# Reshaping a minibinder against a DUF2513 domain-containing protein

The starting design is a 90-residue minibinder that pairs its first strand with a strand of the target, a DUF2513 domain-containing protein. Its second and third strands lay side chains against the neighboring target surface.

Target sequence: MQRNWDTIREILLAVENLEPEKQLHLSDFPEARAHEVSYHVQLIAQSGLIDVTISQSTSLKAKDFFIRNLTWSGHEFLDSIRVKDTWSKIKSVVAEKGGVMTFEVIKAVSTSLIKSAIGS

Starting binder: SLEEQKKHLEELYPIIVGILEKAAGENKGFEFTVELDEALQNRKGKREIIMVLIVKLKWKGKRNAADISKMTKEEALKKVRETIEELLNQ

In silico complex, binder last:
Amino acid sequence: MQRNWDTIREILLAVENLEPEKQLHLSDFPEARAHEVSYHVQLIAQSGLIDVTISQSTSLKAKDFFIRNLTWSGHEFLDSIRVKDTWSKIKSVVAEKGGVMTFEVIKAVSTSLIKSAIGS
Amino acid sequence: SLEEQKKHLEELYPIIVGILEKAAGENKGFEFTVELDEALQNRKGKREIIMVLIVKLKWKGKRNAADISKMTKEEALKKVRETIEELLNQ
């Protein structure tokens, strides 16, 4: 399954919007998306962006998860991609250059766009 | 410790199943699973294996779930009842 950065952004925004003491869990998403969402939660966890518990069940079903909060790094990354217009521009810039989306590339492009807007 | 957590969850397991069996008897089509298992926890830059007790519910095509692994008995009972009520009132 390929990384989908729109799905990553969606999950991070959902975690940021949690009310105090609430958690984001697999059943908060449509059942048809269970494998997609669970896969991306695992990638986000591996990147250190969320505090989460992920079931290690041996079943063939999508792994359950319970996300408590964004980490400091998770907040900083989301800040780079939160605004829809900025996110669309990031994707366009990377696509125009034939590049691959990575955390590093996204942050660099976001920083460049912000500096251009401020220094205009 | 892991051993102490496992003992606590093993004692809690039948109590939670009893609550869920009652809900299933009172609500046609109510389905549940209760999983006592290992999980990977990523927290504060540490990855560790812990024991979890997870409740999963399904009713009329809708789903809910709760992680009660780190709750006292009283907290877990409250959470499970709330999780059932949320599903039935959707």

Binder E38, L40 and N42 form backbone hydrogen bonds with target Q56, I54 and V52, respectively, while binder I54, A65 and D67 gather around target F66. All structures and binding effects here come from computation and would have to be checked in the laboratory. Each step mutates the incumbent, the best design so far.

## 1. Would A65F+D67T hurt how the binder sticks to the target?

No, it should help a great deal, and this variant becomes the incumbent. On the third strand, A65 touched only target F66, whereas F65 also reaches Q23 and H25. T67 rests against target F66 as the aspartate did, but without placing a charge beside the ring. Elsewhere, binder D37 gains a hydrogen bond to target S55, and binder K44 and R63 lose theirs to target D51 and F29. This step alone cannot apportion the credit.

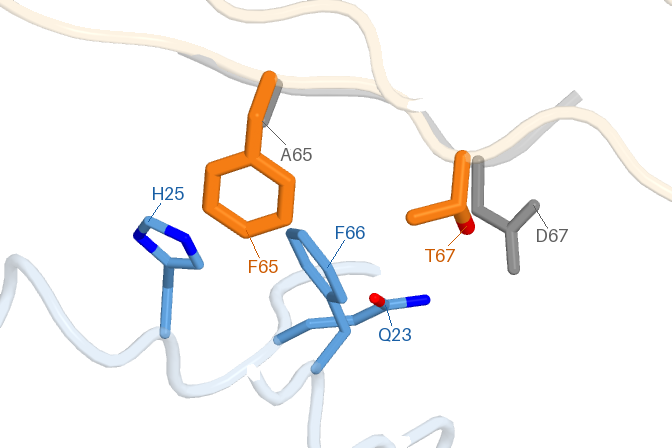
A65F+D67T near target Q23, H25 and F66, with the old binder laid onto the new pose, old side chains in gray, new ones in orange and target residues in blue. The close-ups each come from a single predicted structure, whose polar contacts are dashed; the discussion ignores those that don't recur across predictions.

## 2. Does Q41Y do anything to binding at all?

Yes, it is predicted to weaken it, so the incumbent stays. This first-strand position trades a hydrogen bond to target T53 for contact with target R68, and binder F65 loses touch with target Q23. A rigid, bulky ring may fit here less easily than a flexible side chain.

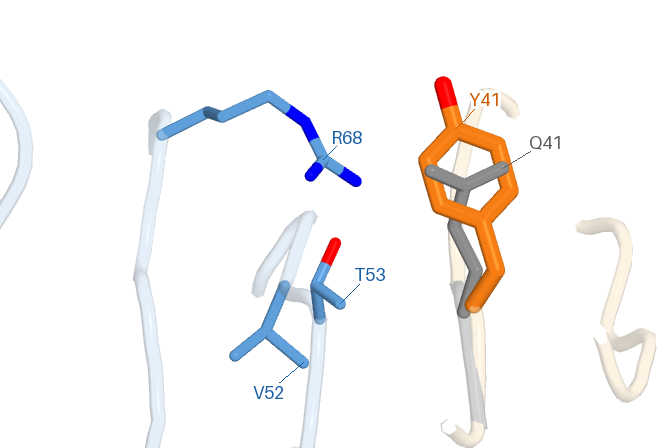
Q41Y beside target V52, T53 and R68.

## 3. Is binding tighter, looser or the same with D37Y+R47Q?

Looser, by prediction, and the pair is dropped. In the first strand, Y37 leans on target S55 where D37 made a hydrogen bond. In the second, Q47 gives up the arginine's faint contact with target A45 and Q46. Binder Q41 also loses its bond to target T53, and binder T67 its packing against target F66. Either mutation could be responsible.

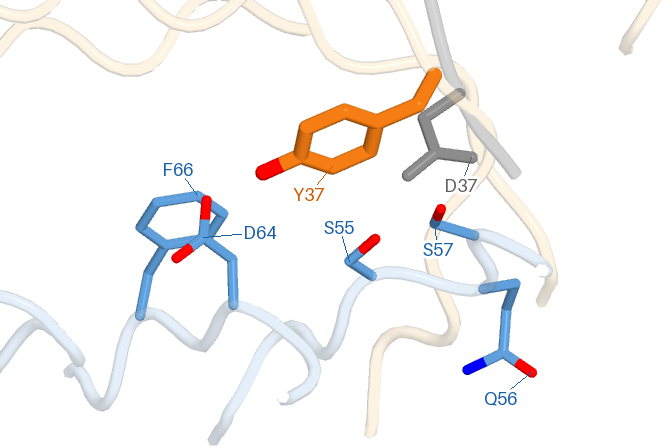
D37Y with target S55, Q56, S57, D64 and F66.

## 4. What's the binding verdict on F65A?

Favorable: predicted binding is stronger, making this the incumbent. The restored alanine lets go of target Q23 but still meets H25 and F66, while binder K44 and R63 recover their hydrogen bonds to target D51 and the backbone of F29. A small residue seems to let its neighbors settle. The design now differs from the start only by D67T, which therefore earns the credit for the gain so far. Threonine probably helps by being uncharged beside an aromatic ring and well suited to a strand.

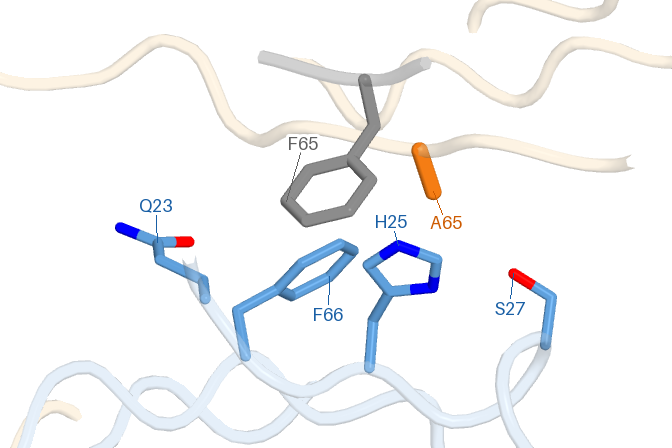
F65A among target Q23, H25, S27 and F66.

## 5. Does N42L+R43E make the association less stable?

No, the modelled association becomes more stable, and both mutations are carried forward. Near the end of the first strand, L42 replaces a hydrogen bond to the backbone of target A45 with nonpolar packing against A45 and V52. Its backbone stays paired with target V52 and gains a bond to R68. E43 turns a like-charge encounter with target R68 into a salt bridge, though it lies near negative target D51. Binder Q41 loses its bond to target T53. Both mutations make chemical sense, and this step does not separate them.

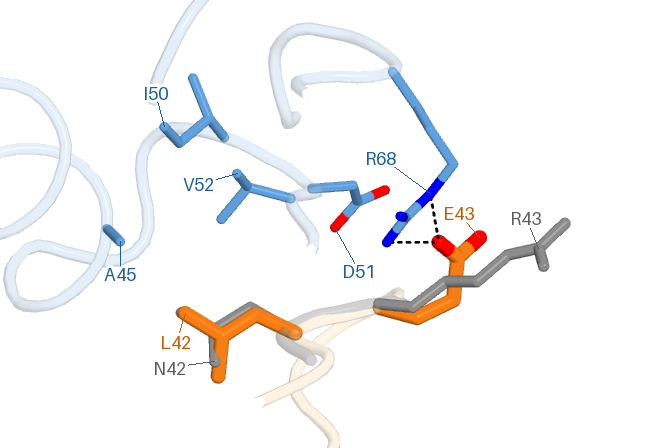
N42L+R43E with target A45, I50, D51, V52 and R68.

## 6. Does L40P+E43K weaken or strengthen the association?

It is predicted to weaken it severely and is rejected. The variant cannot be placed reliably on the target, so its contacts are unknown. In the incumbent, L40 pairs with the backbone of target I54 and lies against Q56, while E43 bridges to target R68. Proline lacks an amide hydrogen and distorts strands, making it a natural suspect, although the charge reversal could also contribute.

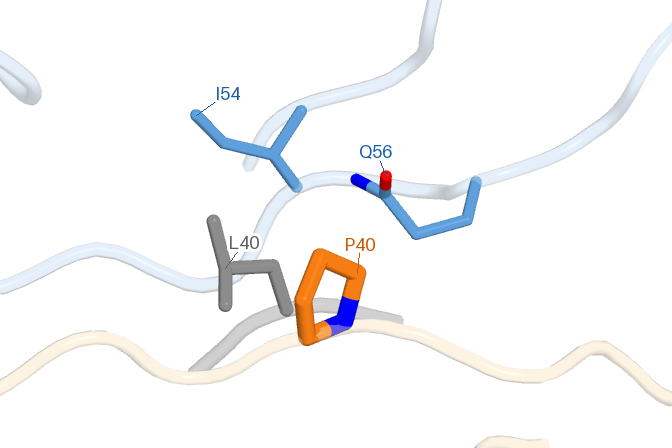
L40P near target I54 and Q56, with the variant laid onto the earlier design's pose.

## 7. Would E38Q+A66M hurt the binder's hold on the target?

No, no real effect is expected, and the incumbent stands. Q38 keeps the backbone bond to target Q56, which needs no particular side chain. On the third strand, M66 only grazes target F66, as the alanine did.

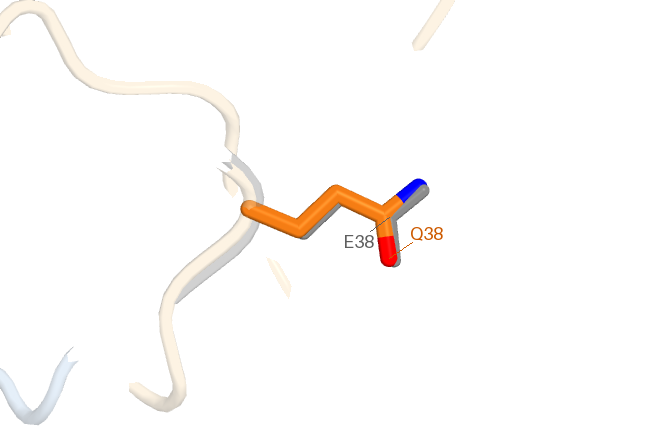
E38Q, with no target residue near enough to be drawn.

## 8. Does D37G+E43D change binding at all?

Not really: it is computed to be neutral and is not kept. G37 gives up the hydrogen bond to target S55 and the contact with S57, so those appear dispensable. The shorter D43 no longer presses against target D51 but keeps the salt bridge to R68.

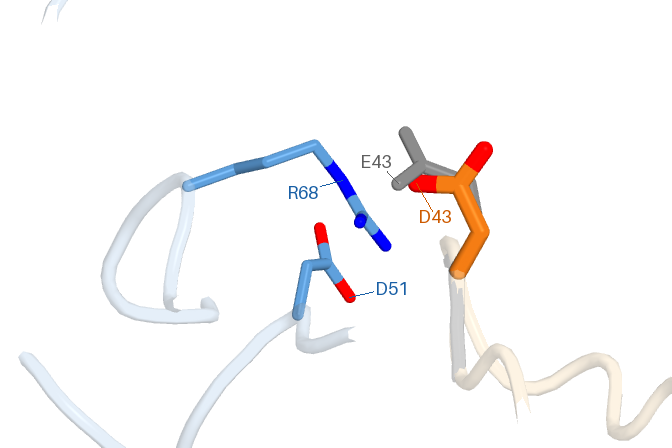
E43D beside target D51 and R68.

## 9. Tighter, looser or the same: where does Q41M land?

The same, by prediction, so glutamine stays. By now Q41 only brushes target V52, T53 and R68, and methionine does likewise. Tolerance of this flexible chain fits the idea that the tyrosine's shape caused the loss in step 2.

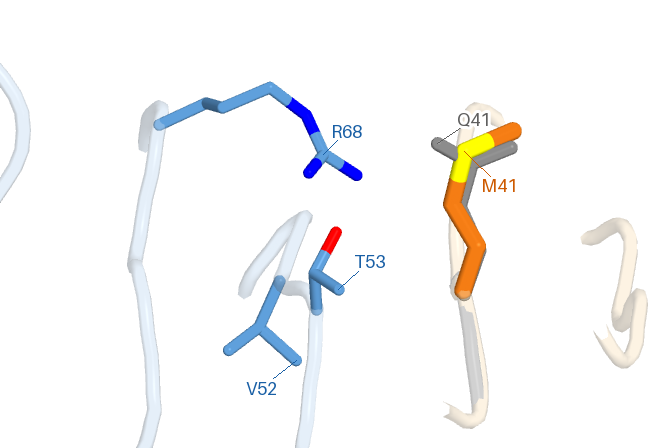
Q41M beside target V52, T53 and R68.

## 10. What's the verdict on E38T+K79Q?

Indifferent: predicted binding hardly changes, and the incumbent remains. T38 preserves the backbone bond to target Q56. In the binder's second helix, Q79 loses a marginal contact with target E21, while elsewhere binder R63 settles against target E31.

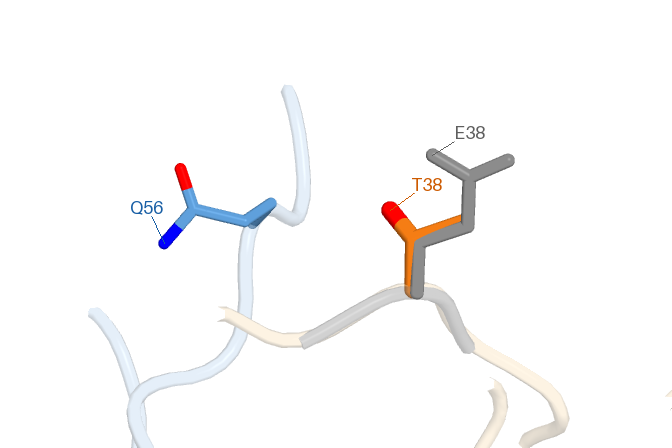
E38T next to target Q56.

## 11. Does A39I+N64F make the complex less stable?

Yes, the modelled complex is far less stable, and the pair is discarded. No dependable bound arrangement emerges to show why. In the incumbent, first-strand A39 sits lightly against target T53 through Q56, and third-strand N64 hydrogen-bonds to target H25. Isoleucine might crowd the paired strands, and a phenylalanine side chain cannot replace asparagine's polar group, but neither is tested alone.

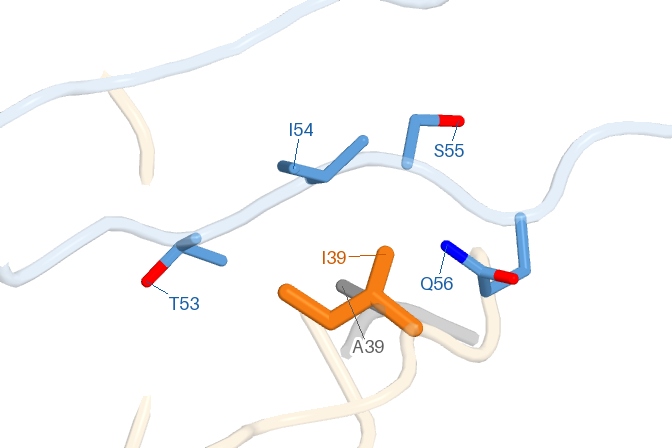
A39I along target T53, I54, S55 and Q56, with the variant laid onto the earlier design's pose.

## 12. Does K44E weaken or strengthen the association?

It is predicted to do neither, so lysine stays. This loop residue bonds to target D51 through its backbone both before and after, which probably explains why reversing its charge matters so little.

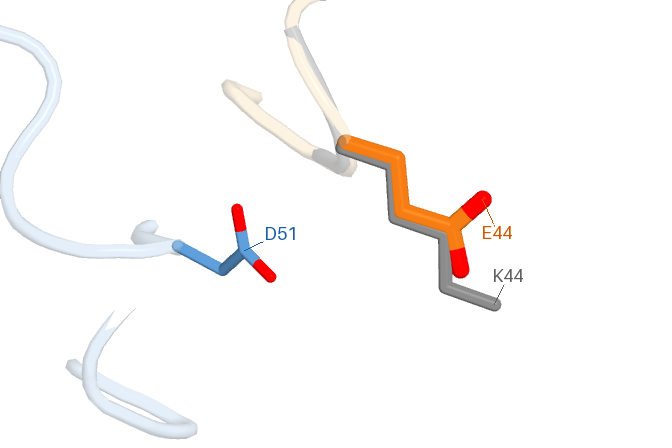
K44E next to target D51.

## 13. Would E38Y hurt how the binder sticks?

No, the prediction shows no real effect, and the incumbent is unchanged. Y38 makes the same backbone bond to target Q56, and its ring finds no new partner.

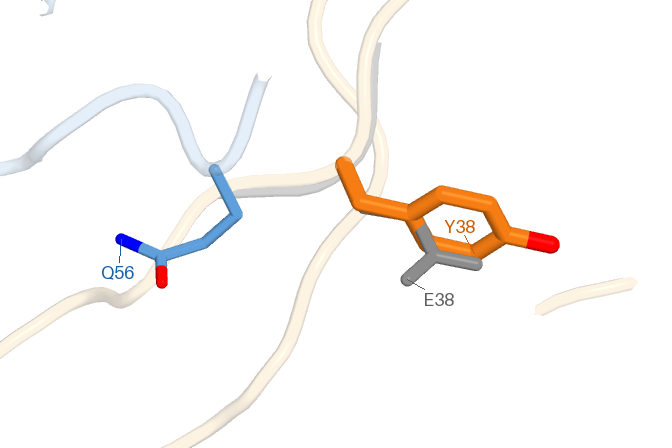
E38Y next to target Q56.

## 14. Does E38D do anything to binding?

Not really: it is expected to be neutral, and glutamate stays. Shortening the acidic side chain leaves the bond to target Q56 intact, again suggesting that this position works through its backbone.

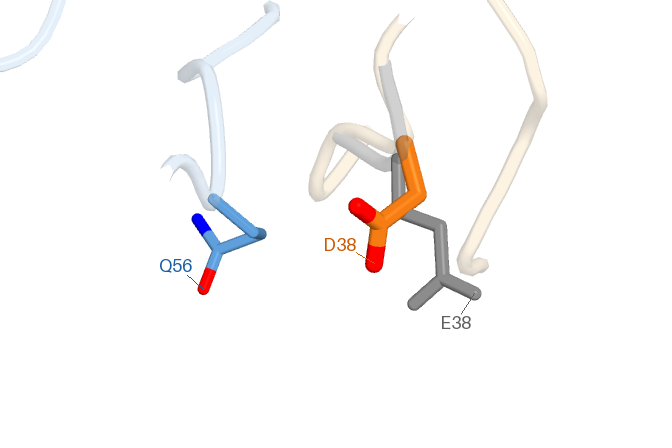
E38D next to target Q56.

## 15. Does E38N+A65V give tighter, looser or the same binding?

Much looser, as modelled, and the pair is rejected. N38 keeps the backbone bond to target Q56, and V65 still touches target H25 and F66. Nearby, however, binder R63 loses its hydrogen bond to target F29 and its salt bridge to E31, and binder N64 loses its bond to target H25.

Given the tolerance at position 38, valine is the likelier cause, though it is not isolated. Phenylalanine at 65 also cost the bond to target F29, and valine's branching close to the backbone may disturb the neighbors further.

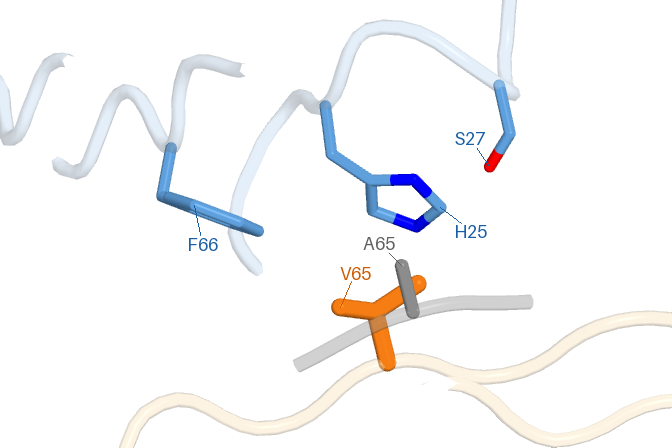
A65V among target H25, S27 and F66.

## 16. What's the binding verdict on E43K?

Indifferent: no real change is predicted, and the incumbent holds. K43 barely reaches target D51 and R68, so the salt bridge to R68 and the repulsion from D51 disappear together, perhaps cancelling out. This points to L40P as the source of the damage in step 6, and suggests that N42L supplied most of the gain in step 5.

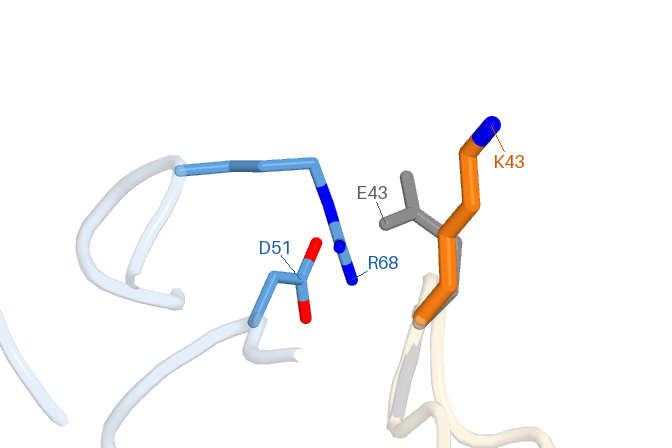
E43K beside target D51 and R68.

## 17. Does E43A+T67L make the association less stable?

No, computed stability is about the same, and neither mutation is kept. A43 sheds both the attraction to target R68 and the repulsion from D51. L67 keeps contact with target F66 and extends to T53 with no net benefit to the pair, consistent with position 67 mainly needing to be rid of aspartate.

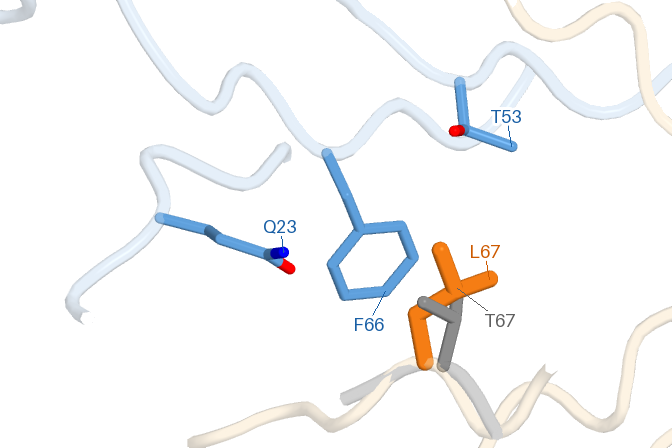
T67L with target Q23, T53 and F66.

## Which design comes out best?

The incumbent from step 5, carrying N42L+R43E+D67T, is the overall best and is predicted to bind far better than the start.

Final binder: SLEEQKKHLEELYPIIVGILEKAAGENKGFEFTVELDEALQLEKGKREIIMVLIVKLKWKGKRNAATISKMTKEEALKKVRETIEELLNQ

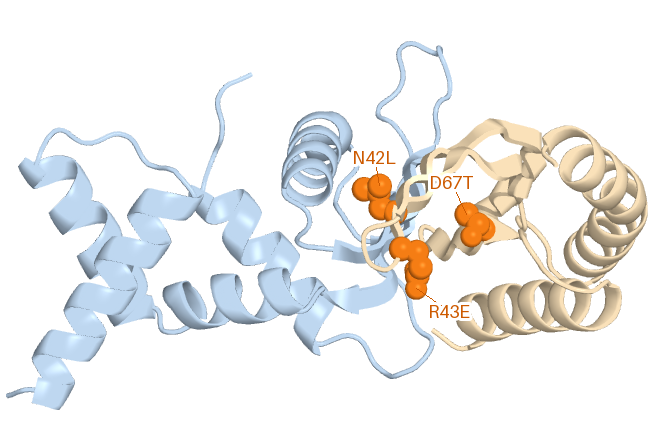
The whole final complex, with the target in pale blue, the binder in pale orange and side chains that differ from the start as orange spheres.

## What does this target want from a binder?

The predictions favor an unbroken first strand, with binder positions 38, 40 and 42 paired to the backbone of target Q56, I54 and V52. Leucine at 42 appears to suit the nonpolar patch at target A45 and V52. Binder positions 38 and 43 accept varied side chains, and 44 tolerates a charge reversal, so tuning charge there offers little.

Around target F66, they favor a small alanine at binder position 65 and an uncharged residue, such as threonine or leucine, at 67. That arrangement keeps binder R63 engaged with target F29 and E31, and binder N64 with target H25. Binder I54 also lies against target F66, and binder K56 and E86 form salt bridges with target D64 and K22, though no step tests these positions.

The predictions argue against aspartate at binder position 67, tyrosine at 41 and phenylalanine at 65, and probably against proline at 40 and valine at 65. D37Y+R47Q and especially A39I+N64F are disfavored as pairs, with the blame within each unresolved.